# Substitutions in a nanobody against an Actinomycetota helix-turn-helix regulator

Target, a helix-turn-helix transcriptional regulator: MPTDSLGTAIRAARAAHGLSLQQVAERAGCSPGYVHKLEMDRVRTPSPRVLAGLAEALGLPYDQLMGAAGYEPLATAPTPPAMPGAIKRYSNAHIVKLLEEVQRELAAIRELLATTIRVQ

Starting nanobody: QVQLVESGGGLVQAGGSLRLSCAASGSISRILGMGWYRQAPGKQRDFLAVINSGGNTAYADSVKGRFTISRDNAKNTAYLQMNSLKVEDTAVYYCAALRRGYVGFQYWGQGTQVTVSS

Structure prediction before any mutation:
Amino acid sequence: MPTDSLGTAIRAARAAHGLSLQQVAERAGCSPGYVHKLEMDRVRTPSPRVLAGLAEALGLPYDQLMGAAGYEPLATAPTPPAMPGAIKRYSNAHIVKLLEEVQRELAAIRELLATTIRVQ
Amino acid sequence: QVQLVESGGGLVQAGGSLRLSCAASGSISRILGMGWYRQAPGKQRDFLAVINSGGNTAYADSVKGRFTISRDNAKNTAYLQMNSLKVEDTAVYYCAALRRGYVGFQYWGQGTQVTVSS
């Protein structure tokens, strides 16, 4: 099965959502000219930050957009993403695990505070 | 569970016109937009046009001004009006549809042959 270029996929999705270049660019944090160049396959190394914004604006999976742009999937052992606005490609199970970790850390902080208060 | 059926292909003389139709059926709610591609022998598949239910469109530069995409929402059918046809337009034309939440066109028709004779 032939696959669409990144530019064709972006252009088709944007048209299907009824969004202008300006509207998509605003949501992706870039210029309309940059979106236009992306749609024409004129950007050799598309910004991951812009691709994340495009994924959200167009309702597209970020990892599929990154793959279409030539980036490797995030397949390494759990290493925190280096970029602000980090990869948003978490499964529901992964999200639940992260929330459980946050809950455990909050519980540990509450216990520390309770112990500190009791010592007094 | 989305089916796309093309019709309207055939033989036409250069300078002539042809209208392709693509009827969608099945899980219509999964379709974000309907469009057309073509593939000439020995060449890569080319994007031509896409339209959503609200009438928003995009075209490849190679066909702007000659091809017009439209749709009839009541029939879930997209049309490609091809005018001023050239021998270079000879190809198999494919209807395709964008699936909500997926990158690119996920649903495809069987294709219809368009042959432009000089």

The site comprises the target's helical residues from Leu6 to His17, a second helical patch around Gln64 and Leu65, and neighboring loops. The nanobody's CDRs cover target Ala12, Ala16 and the second patch, while its framework reaches target Asp4, Thr8 and Arg11. Residues are numbered sequentially, not by an antibody scheme.

Every structure and binding outcome here is computed, with no experimental measurement. Each candidate carries nanobody substitutions and is compared with the baseline, the best design so far.

## Asn52Thr

The predicted effect of Asn52Thr is to reduce binding sharply. In CDR2, Asn52 rests against target Ala16 and hydrogen-bonds to its backbone. With threonine, no reliable complex emerges. Its shorter, branched side chain may fail to reach that backbone.

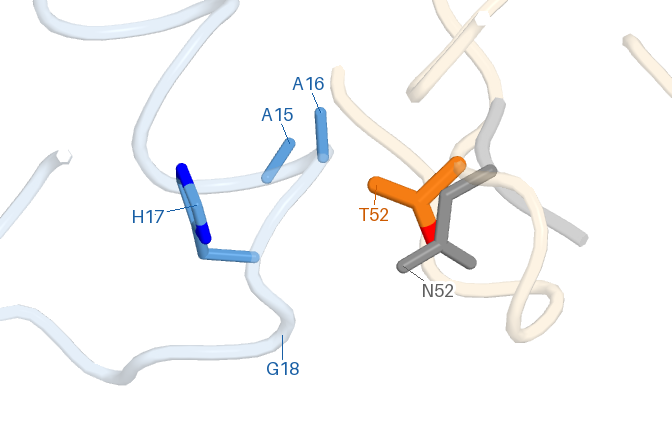
Asn52Thr overlaid on the baseline pose near target Ala15 to Gly18, with the old side chain gray, the new one orange and target residues blue. In every panel, a dashed line is a polar contact in that particular model; the description keeps to bonds found in a majority of the models.

## Leu98Ile

In the predictions, Leu98Ile appears to compromise binding. Both side chains at this CDR3 position contact target Ala12. Nanobody Tyr37 gains packing against target Asp4, but nanobody Phe105 loses its backbone hydrogen bond to that residue. Branching closer to the backbone may nudge the loop.

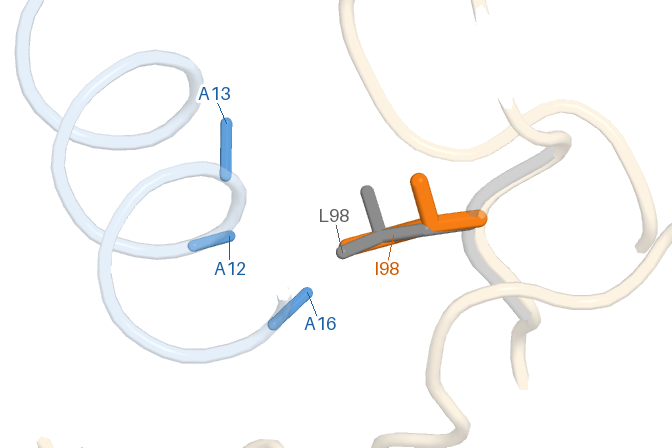
Leu98Ile beside target Ala12, Ala13 and Ala16.

## Leu32Ile

The modeled complex suggests that Leu32Ile tightens binding. In CDR1, leucine touches target Ala16 and His17, whereas isoleucine keeps only Ala16. Meanwhile, nanobody Asn52 gains a hydrogen bond to the backbone of target Ala15, so the new shape may let CDR2 settle against the helix end. This candidate becomes the baseline.

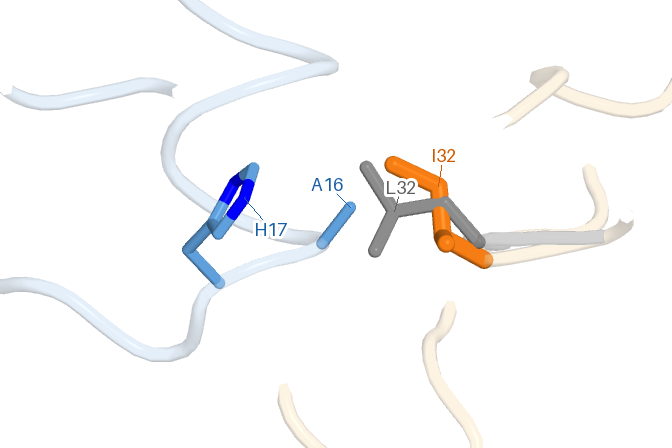
Leu32Ile beside target Ala16 and His17.

## Asn56Arg and Leu98Phe

Once Asn56Arg and Leu98Phe are introduced, the nanobody is predicted to bind much more weakly. Asn56 in CDR2 lies against target Gly18, and Leu98 against target Ala12. Either larger replacement could crowd these close contacts, but the candidate has no dependable pose to inspect.

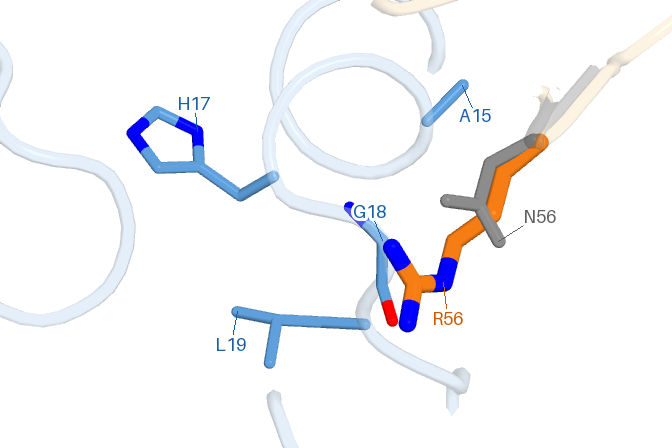
Asn56Arg overlaid on the baseline pose near target Ala15, His17, Gly18 and Leu19.

## Asn52Lys and Asn56Asp

What Asn52Lys and Asn56Asp do to predicted binding is reduce it greatly, leaving the complex unresolved. Baseline Asn52 bonds to the backbone of target Ala15 and Ala16, while Asn56 touches target Gly18. Helix ends expose carbonyl oxygens, which may suit neutral amides better than a long lysine or a negative aspartate.

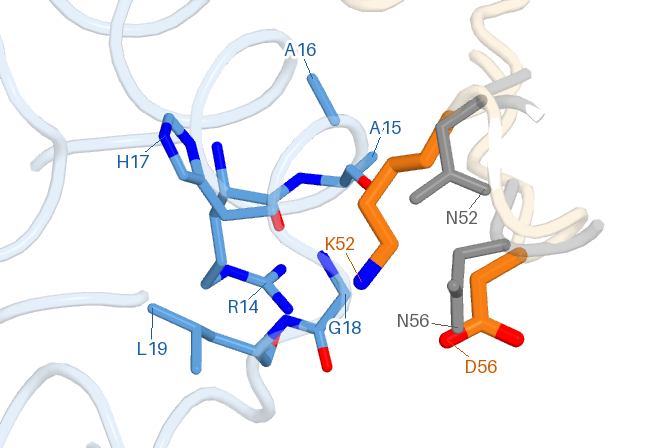
Asn52Lys and Asn56Asp overlaid on the baseline pose near target Arg14 to Leu19.

## Ile32Met and Ala58Leu

Ile32Met with Ala58Leu appears to compromise modeled binding severely. Ile32 contacts target Ala16, and Ala58 in CDR2 contacts target Arg11. Both replacements are hydrophobic but differently shaped. With no convincing pose, neither can be singled out.

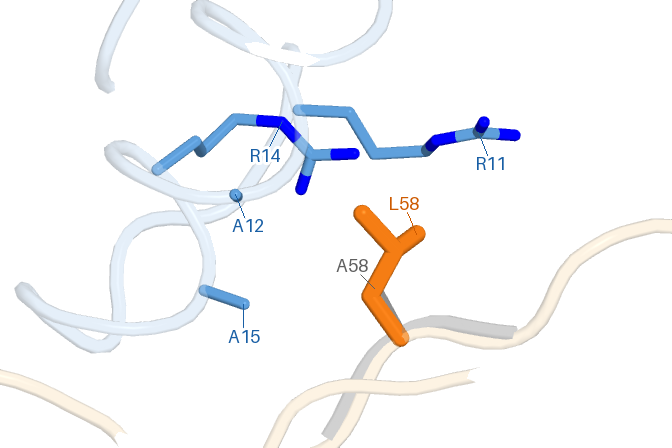
Ala58Leu overlaid on the baseline pose near target Arg11, Ala12, Arg14 and Ala15.

## Leu98Ile, Gly101Asn and Tyr102Thr

Modeling suggests that Leu98Ile, Gly101Asn and Tyr102Thr together loosen binding considerably, and the placement becomes uncertain. Leu98 covers target Ala12, while Gly101 and Tyr102 only graze the region around target Pro61. Leu98Ile was already unfavorable alone, and the other two may further alter the shape of CDR3.

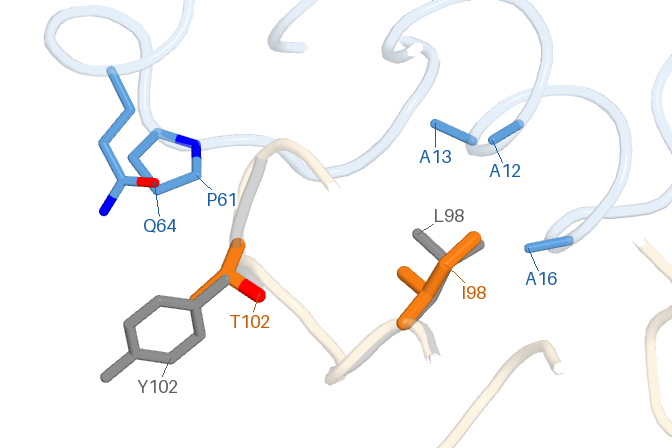
Tyr102Thr and Leu98Ile with target Ala12, Ala13, Ala16, Pro61 and Gln64.

## Ala58Trp

With Ala58Trp, the nanobody becomes a weaker binder in the model. Tryptophan contacts target Arg11, as alanine does, but nanobody Val50 loses its contact with target Ala12. In this setting, the large ring seems to disturb a neighbor without gaining new partners.

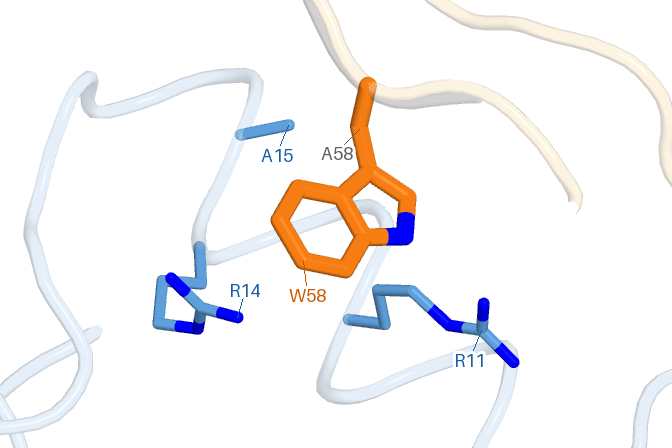
Ala58Trp near target Arg11, Arg14 and Ala15, with the baseline nanobody overlaid on the new pose.

## Asn52Asp, Tyr59Trp and Leu98Trp

The computed effect of Asn52Asp, Tyr59Trp and Leu98Trp is a steep drop in binding, with no credible pose. Aspartate cannot donate the hydrogen bonds that Asn52 appears to offer target Ala15 and Ala16. The tryptophans also add bulk where Leu98 meets target Ala12 and Tyr59 brushes target Arg11, so the cause may be shared.

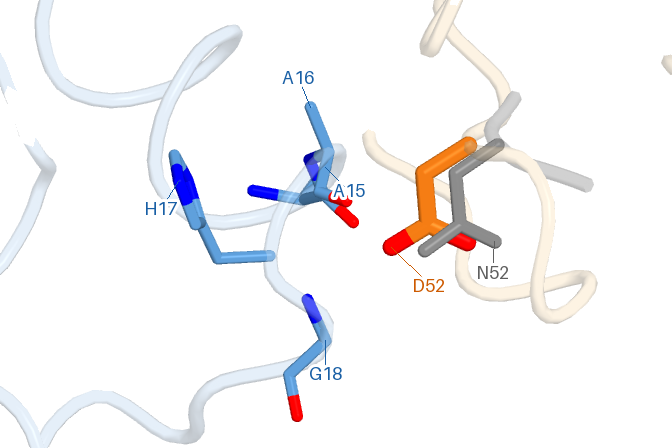
Asn52Asp overlaid on the baseline pose near target Ala15 to Gly18.

## Phe105Val

According to the predictions, Phe105Val badly compromises binding. In CDR3, Phe105 lies on target Ala12 and bonds through its backbone to target Asp4. The valine candidate cannot be placed reliably, perhaps because its small side chain leaves a hydrophobic gap.

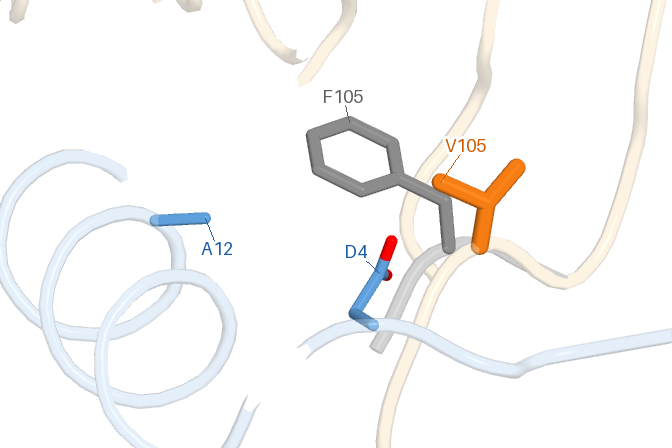
Phe105Val overlaid on the baseline pose near target Asp4 and Ala12.

## Leu98Met and Phe105Tyr

The model suggests that Leu98Met with Phe105Tyr loosens binding greatly, and it yields no trustworthy complex. Both original residues cover target Ala12. A more flexible chain or an added hydroxyl could upset this nonpolar cluster, although their effects are not separated.

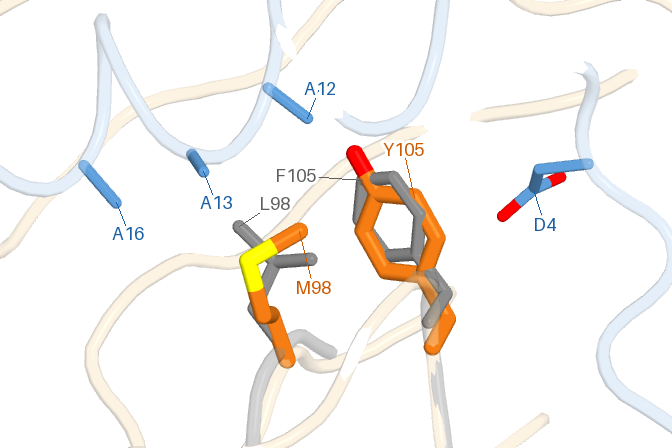
Leu98Met and Phe105Tyr overlaid on the baseline pose near target Asp4, Ala12, Ala13 and Ala16.

## Gly54Arg and Val103Leu

Once Gly54Arg and Val103Leu are introduced, the nanobody is predicted to bind more tightly. At CDR3 position 103, leucine trades valine's contact with target Leu60 for Ala9, keeping Gln64, Leu65 and the backbone bond to Gln64. Nanobody Tyr37 also gains packing against target Asp4. Position 54 in CDR2 has no persistent contact before or after. Leucine's reach between the helices is a plausible explanation, though it is not tested alone. Both substitutions enter the baseline.

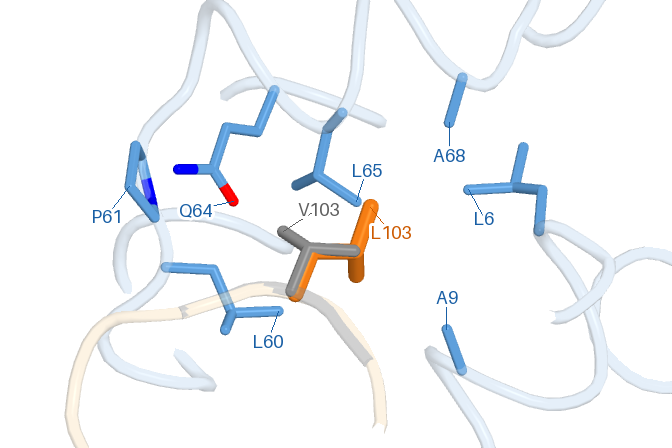
Val103Leu among target Leu6, Ala9, Leu60, Gln64 and Leu65.

## Thr57Lys and Leu103Ile

What Thr57Lys and Leu103Ile do to computed binding is reduce it substantially. Position 57 in CDR2 still only skims target Ala15, and isoleucine retains all of leucine's partners. Nanobody Tyr37 loses its packing against target Asp4, but the contacts do not explain so large a decline.

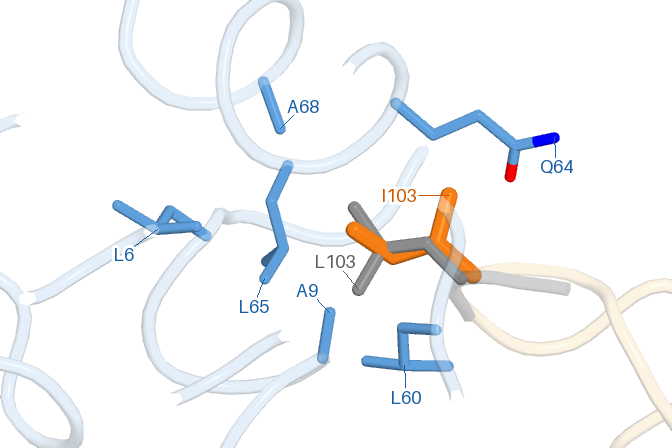
Leu103Ile among target Leu6, Ala9, Leu60, Gln64 and Leu65.

## Leu98Phe, Tyr102Gln and Gln106Asn

Together, Leu98Phe, Tyr102Gln and Gln106Asn appear to weaken predicted binding drastically. In the baseline, Leu98 meets target Ala12, Tyr102 grazes target Leu60, Pro61 and Gln64, and Gln106 has no lasting contact. This candidate has no reliable pose, like the earlier one containing Leu98Phe, which casts suspicion on that ring without isolating it.

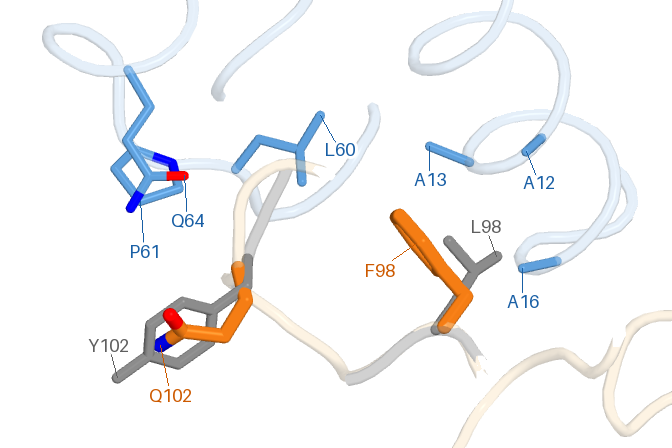
Leu98Phe and Tyr102Gln overlaid on the baseline pose near target Ala12, Ala16, Pro61 and Gln64.

## Arg30Ser, Ala58Trp and Tyr59His

The modeled complex suggests that Arg30Ser, Ala58Trp and Tyr59His tighten binding. Where Ala58 now only brushes target Arg11 and Ala15, tryptophan spreads across target Thr8, Arg11 and Ala12. Nanobody Arg54 gains a hydrogen bond to the backbone of target His17. His59 gives up Tyr59's backbone bond to target Arg11, and position 30 in CDR1 has no stable contact either way.

Ala58Trp was unfavorable alone on an earlier baseline, so its value may depend on the surrounding residues. All three substitutions are carried forward.

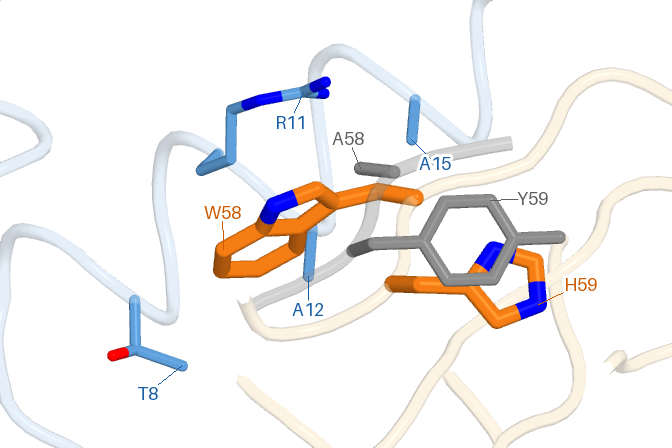
Ala58Trp and Tyr59His beside target Thr8, Arg11, Ala12 and Ala15.

## Tyr102Ser and Leu103Arg

With Tyr102Ser and Leu103Arg, the nanobody is expected to be a far weaker binder, and its pose is undetermined. Arginine would put a charge where Leu103 meets target Ala9 and Leu65, which is probably costly. Serine also removes the ring that skims target Pro61.

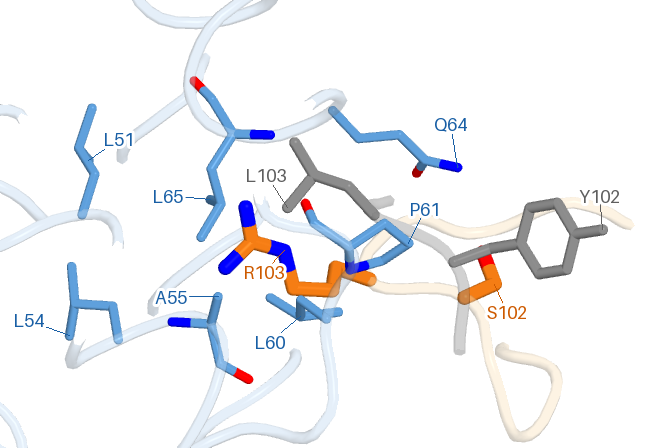
Leu103Arg and Tyr102Ser overlaid on the baseline pose near target Leu60, Pro61, Gln64 and Leu65.

## Val50Ile and Leu103Ser

The predicted effect of Val50Ile and Leu103Ser is to reduce binding heavily. Position 50 in CDR2 keeps its contact with target Ala12. Serine holds on to target Gln64 but loses Ala9 and Leu65, suggesting that the backbone bond cannot replace hydrophobic packing. Elsewhere, nanobody Phe47 and Phe105 gain contacts, while Tyr37, Asn52 and Trp58 lose some.

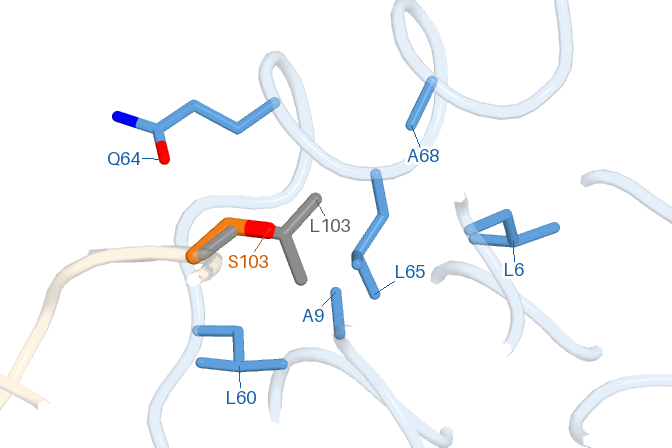
Leu103Ser among target Leu6, Ala9, Leu60, Gln64 and Leu65.

## Gly101Phe and Tyr102Trp

In the calculations, Gly101Phe with Tyr102Trp appears to compromise binding severely. Phe101 still only grazes the target, while Trp102 settles against target Gln64 and nanobody Phe47 gains target Ala12. However, nanobody Val50 loses target Ala12, Asn52 its bond to target Ala15, and Trp58 its contact with target Thr8. A bulkier CDR3 may shift the nanobody at CDR2's expense.

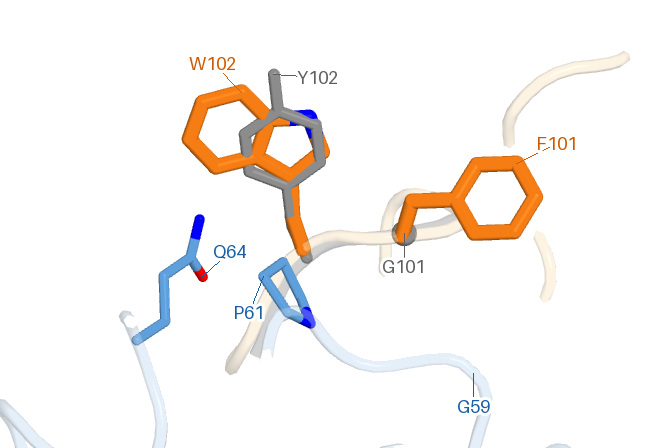
Tyr102Trp and Gly101Phe near target Gly59, Pro61 and Gln64, with the baseline nanobody overlaid on the new pose.

## Leu98Tyr

The modeled complex suggests that Leu98Tyr loosens binding. Tyrosine extends beyond target Ala12 to Ala13 and Ala16, but nanobody Val50 loses target Ala12 and Leu103 loses its backbone bond to target Gln64. The ring may wedge the surfaces apart.

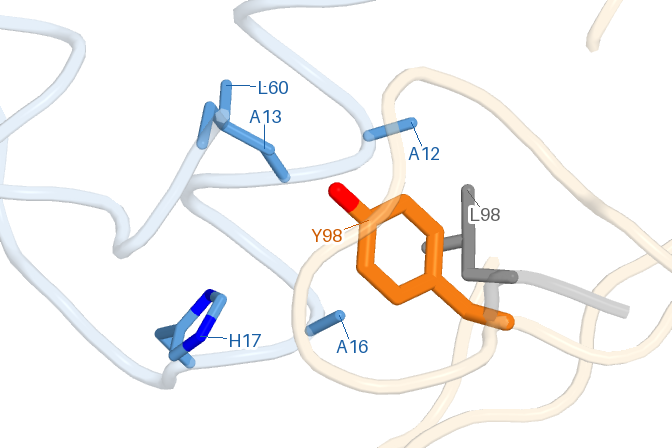
Leu98Tyr beside target Ala12, Ala13, Ala16, His17 and Leu60.

## The final design

The best design carries Arg30Ser, Leu32Ile, Gly54Arg, Ala58Trp, Tyr59His and Val103Leu. It is predicted to bind far better than the starting nanobody, with a confidently modeled interface.

Final nanobody: QVQLVESGGGLVQAGGSLRLSCAASGSISSIIGMGWYRQAPGKQRDFLAVINSRGNTWHADSVKGRFTISRDNAKNTAYLQMNSLKVEDTAVYYCAALRRGYLGFQYWGQGTQVTVSS

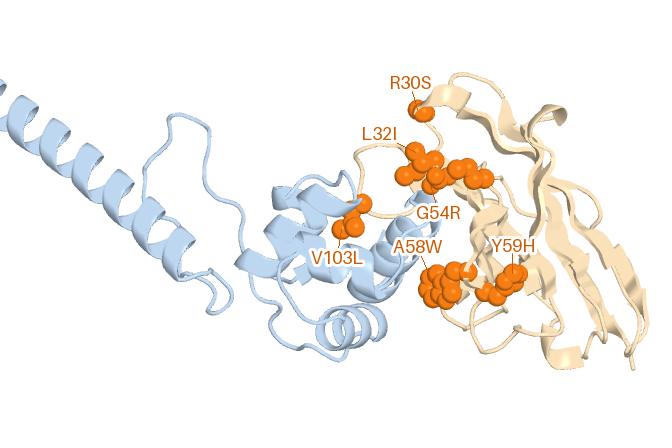
The final complex, with the target pale blue, the nanobody pale orange and the substituted side chains as orange spheres.

## What this target wants from a binder

The predictions favor closely fitted nonpolar side chains over the target's alanine-rich helix: Val50, Leu98 and Phe105 around target Ala12, and Ile32 on target Ala16. At position 103 they favor leucine, which reaches target Ala9 and Leu65 while its backbone bonds to target Gln64. Trp58 covers target Thr8, Arg11 and Ala12, but is favored only alongside other substitutions.

Polar contacts frame this core. Asn52 is the preferred partner for the backbone of target Ala15 and Ala16, Arg54 reaches the backbone of target His17, and framework Tyr37 bonds to target Asp4.

The predictions argue against replacing Asn52 or Leu98 and against shrinking Phe105. More tentatively, since these changes come in combinations, they disfavor polar residues at 103 and remodeling Gly101 and Tyr102. Above all, avoid bulk that gains local contacts while displacing those elsewhere in the interface.